Scientist: The target is a PqqD family protein from the Bacillus subtilis group.

Target sequence: MKVKVHKDVIVYEEDGEIILVNMIKNKFYTLDNFSSYIWTKFSEFNDIAKLIDFISGEYKVDKITVKKDIRDFIYDLARVGIVKVYE

Starting minibinder: HRIKEGEVPDPEDLELIKKVLLSVVRKGERPEELLYTILQLAKTIEQFERIRRVIFEVLEELSEEDRERVVDAAYRLMEERYEELVRAAQ

All structures and binding outcomes here are computed rather than measured.

How does the binder fare with I17V+L34K, in helices 1 and 2?

Colleague: That mutant is a large predicted loss. Originally I17 rests against target F28 and L34 against target V21; afterwards the binder cannot be placed reliably. Putting a charge against valine may be costly, as may shortening I17, but the two effects cannot be separated.

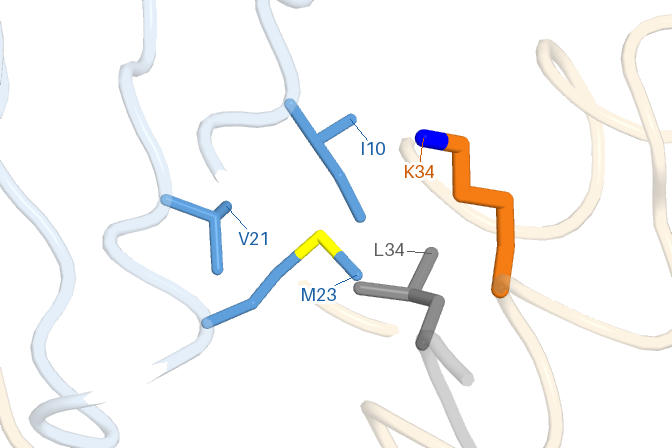
L34K near target I10, V21 and M23, with the old side chain gray, the new one orange and target residues blue. Throughout, dashed lines are the polar contacts of just the one model drawn; the text counts only contacts that most of the models share.

Scientist: What about R30I+Q40R, in a loop and helix 2?

Colleague: It is far inferior by the score. Binder R30 makes a salt bridge with target D8 and a hydrogen bond to the backbone of target K7, while isoleucine finds no lasting contact. Position 40 touches target N26 either way, so the lost polar pairings are the likelier cause.

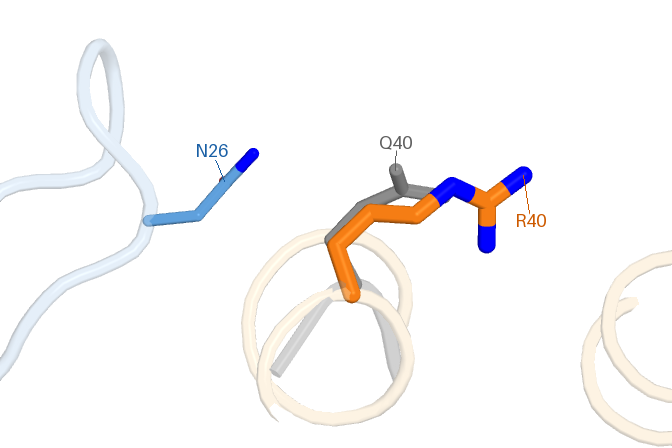
Q40R beside target N26.

Scientist: And I3Q, in the binder's strand?

Colleague: It is predicted to destabilize the complex greatly. I3 nestles among target Y29, L31, F73, D76 and L77, and glutamine keeps only F73. The backbone hydrogen bonds from binder R2 and K4 to target D32 and T30 also vanish. This largely hydrophobic patch seems to need a nonpolar anchor to hold the strand in place.

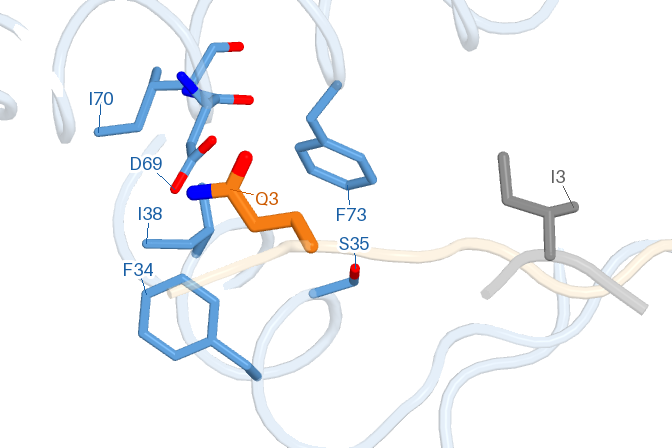
I3Q near target F34, S35, I38, D69, I70 and F73, with the old binder laid onto the new pose.

Scientist: What does K19H+E33D do, in helices 1 and 2?

Colleague: It gives a predicted loss. Binder K19 lies against target Y12 and pairs with target E17, whereas the shorter, mostly neutral histidine only grazes Y12. Binder D33 still meets target M23. The missing salt bridge is a plausible cause, though neither edit is isolated.

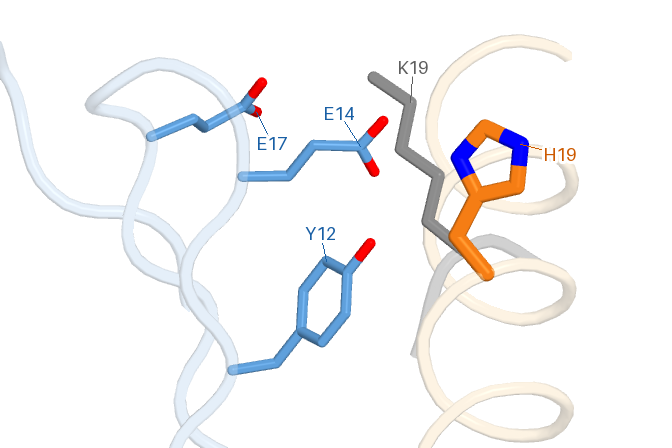
K19H with target Y12, E14 and E17.

Scientist: How about E33M alone?

Colleague: By the score, it is inferior to the baseline, which is still the starting design. Glutamate and methionine both lean on target M23, so the contacts don't explain the difference.

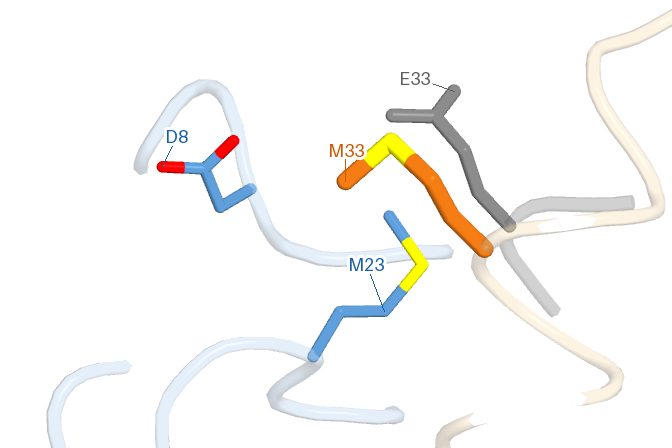
E33M near target D8 and M23.

Scientist: What happens with E5A+R30H, in the strand and a loop?

Colleague: A large loss is predicted. Binder A5 keeps touching target Y29 but gives up the salt bridge to target K27, and H30 holds neither target D8 nor the K7 backbone. Removing both charge pairs probably hurts, in unknown proportions.

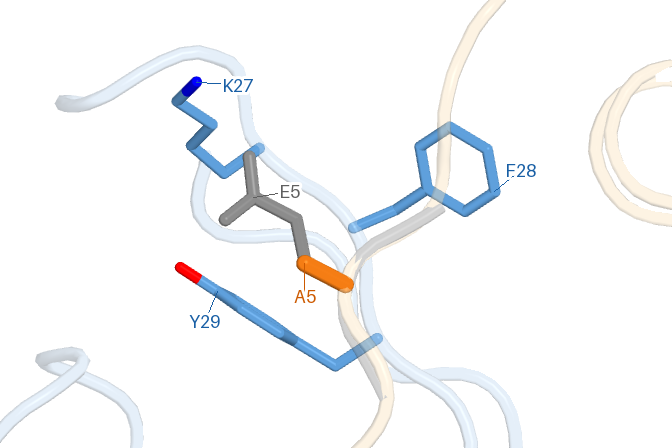
E5A beside target K27, F28 and Y29.

Scientist: And the strand neighbours, I3V+K4R?

Colleague: That mutant is superior by the score and becomes the baseline. Valine no longer reaches target D76 but keeps the hydrophobic partners Y29, L31, F73 and L77. Binder R4 retains the backbone pairing with target T30 and adds another hydrogen bond to it. Either the trimmer anchor or the added bond could be responsible.

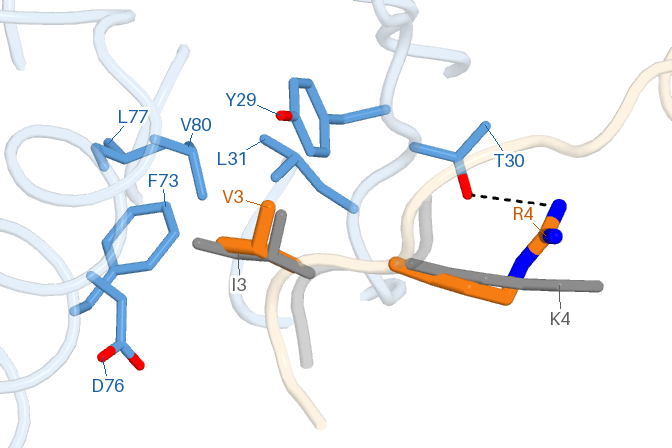
I3V+K4R among target Y29, T30, L31, F73, D76, L77 and V80.

Scientist: How does L16W+L41F compare, in helices 1 and 2?

Colleague: It is predicted to destabilize the complex. Binder L16 touches target I19 and F28; tryptophan keeps I19 and trades F28 for E17 and T30. Binder F41 extends from target F28 to N26 and K27. The bulky rings may fit less comfortably despite reaching more residues.

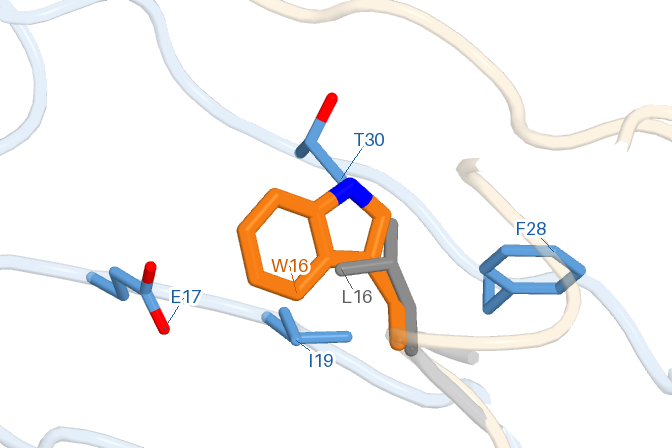
L16W with target E17, I19, F28 and T30.

Scientist: What about R4N, back in the strand?

Colleague: The predicted loss is large. Asparagine preserves the backbone pairing with target T30 but lacks arginine's additional hydrogen bond. Lysine lacked it too, so length or positive charge may also matter, with target D32 nearby.

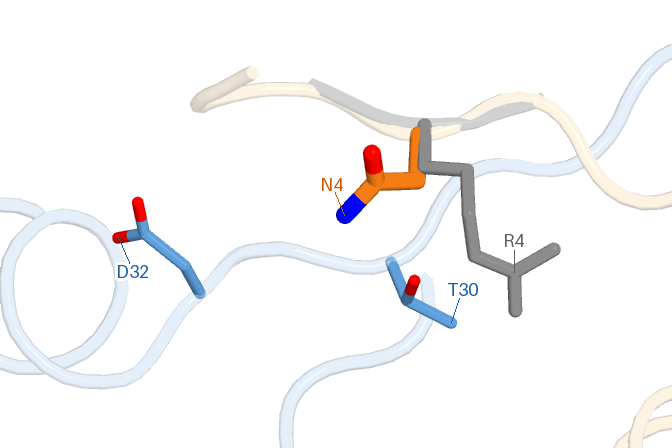
R4N near target T30 and D32.

Scientist: And L16R, in helix 1?

Colleague: It is predicted to stabilize the complex, and joins I3V+K4R in the baseline. Arginine leaves target F28, lies along I19 and T30, and forms a salt bridge with E17. Tryptophan reached the same residues without a charge, which suggests the benefit comes from pairing with that acid.

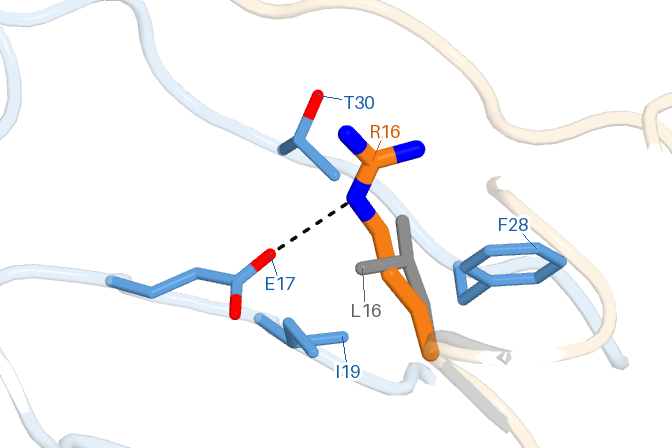
L16R with target E17, I19, F28 and T30.

Scientist: What comes of S23R+L41M, in helices 1 and 2?

Colleague: It is about level by the score, so neither edit is kept. Binder R23 stays on target Y12 and adds a hydrogen bond to the V11 backbone. Binder M41 spreads from target F28 to N26 and K27, while binder T37 loses its hydrogen bond to N26. These changes may offset each other.

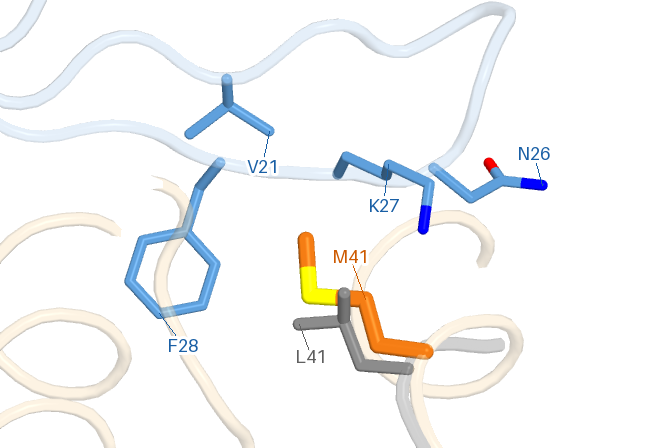
L41M near target V21, N26, K27 and F28.

Scientist: How about E5L+Y36L, in the strand and helix 2?

Colleague: That mutant is far inferior by the score. Binder L5 loses the salt bridge to target K27 and settles against Y29, D76, L77 and V80, while binder V3 loses Y29, L31 and L77. Leucine apparently competes for the hydrophobic patch and shifts the strand. Position 36 only loses a faint touch on target N26, though it may contribute.

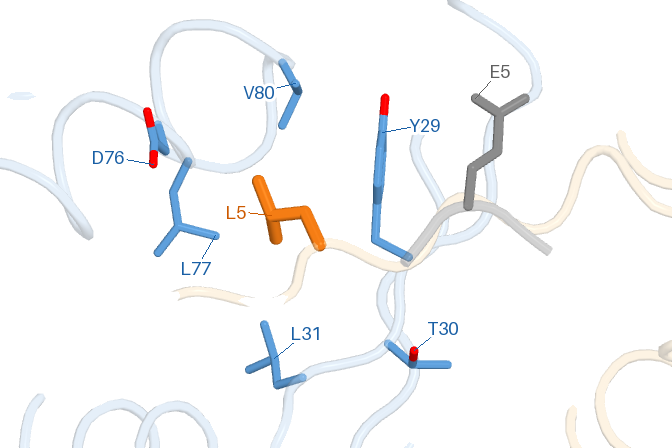
E5L among target Y29, T30, L31, D76, L77 and V80, with the old binder laid onto the new pose.

Scientist: And E7S, in the loop after the strand?

Colleague: Essentially no change is predicted, and the baseline stays. Either residue only brushes target F28, so this side chain probably matters little.

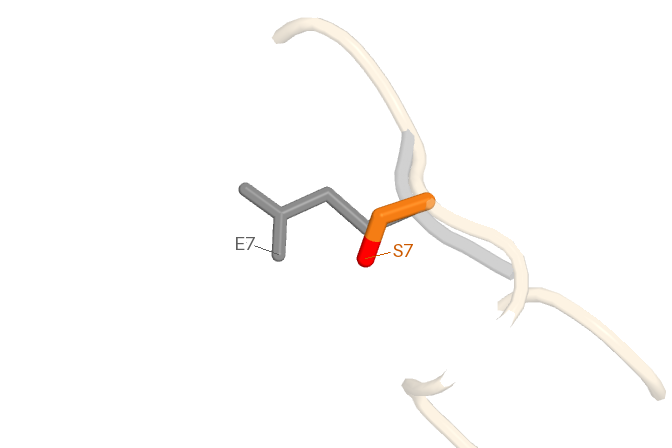
E7S, with no target residue close enough to draw.

Scientist: What does H1S do, at the binder's N-terminus?

Colleague: It roughly ties by the score and is not carried forward. Histidine skims target D32, while serine hydrogen-bonds to target D76, and binder R2 gains a salt bridge with D32. Such bonds at a chain end may do little more than replace bonds to water.

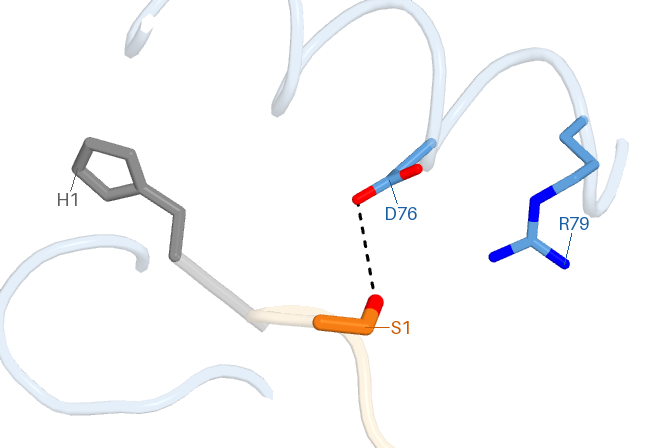
H1S near target D76 and R79, with the old binder laid onto the new pose.

Scientist: What about G6P, just past the strand?

Colleague: It is predicted to destabilize the complex severely. Binder G6 makes a backbone hydrogen bond with target F28, whereas proline merely rests against that residue. Proline has no amide hydrogen and restricts the backbone, and either could break the pairing.

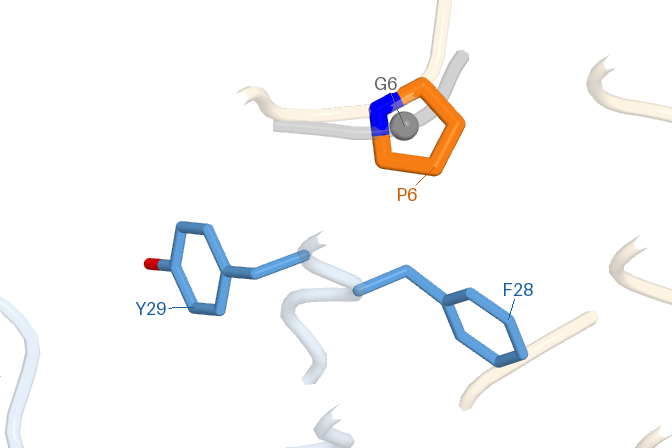
G6P beside target F28 and Y29.

Scientist: And L41R, in helix 2?

Colleague: That brings a large predicted loss. Arginine keeps leucine's contact with target F28, adds K27 and hydrogen-bonds to the N26 backbone. Methionine reached the same residues in a mutant that held level, so the likely trouble is positive charge at a nonpolar contact next to K27.

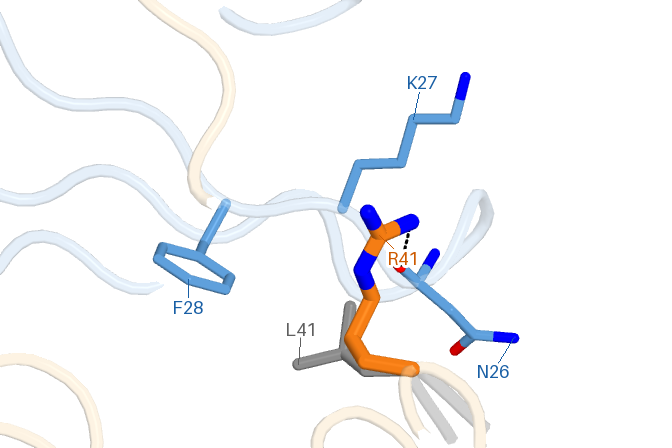
L41R with target N26, K27 and F28.

Scientist: Which design comes out best overall?

Colleague: The one carrying I3V+K4R+L16R. It is far superior to the start by the score, and its interface is predicted with confidence.

Its sequence: HRVREGEVPDPEDLERIKKVLLSVVRKGERPEELLYTILQLAKTIEQFERIRRVIFEVLEELSEEDRERVVDAAYRLMEERYEELVRAAQ

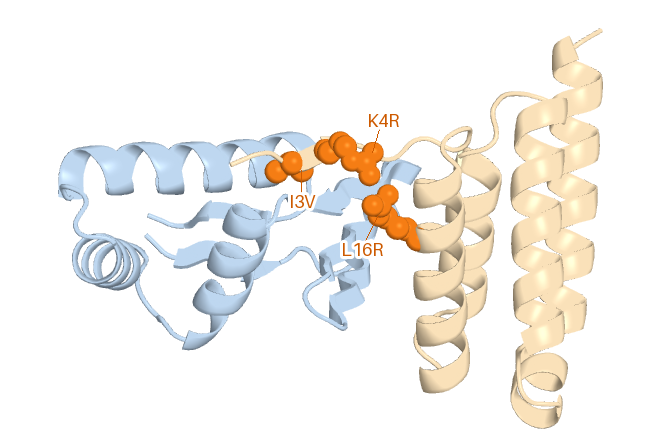
The final complex, with the target pale blue, the binder pale orange and the side chains of I3V+K4R+L16R as orange spheres.

Scientist: So what does this target want from a binder?

Colleague: The predictions favor a strand whose backbone pairs with target T30 and F28 through binder R4 and the nearby G6. A branched nonpolar residue at position 3 anchors it among target Y29, L31, F73 and L77, and arginine at 4 adds a bond to T30.

From the helices, they favor nonpolar side chains over the target's sheet: binder I17 and L41 on F28, V20 on Y12 and I19, and L34 on V21. Around these go complementary charges: binder R16 and K19 for target E17, binder E5 for target K27, and binder R30 for target D8. Several of these preferences rest only on paired edits or modelled contacts.

They disfavor glutamine at binder position 3, asparagine at 4, proline at 6, methionine at 33 and arginine at 41. Less certainly, they argue against leucine at 5, lysine at 34 and bulky aromatics at 16 and 41 together.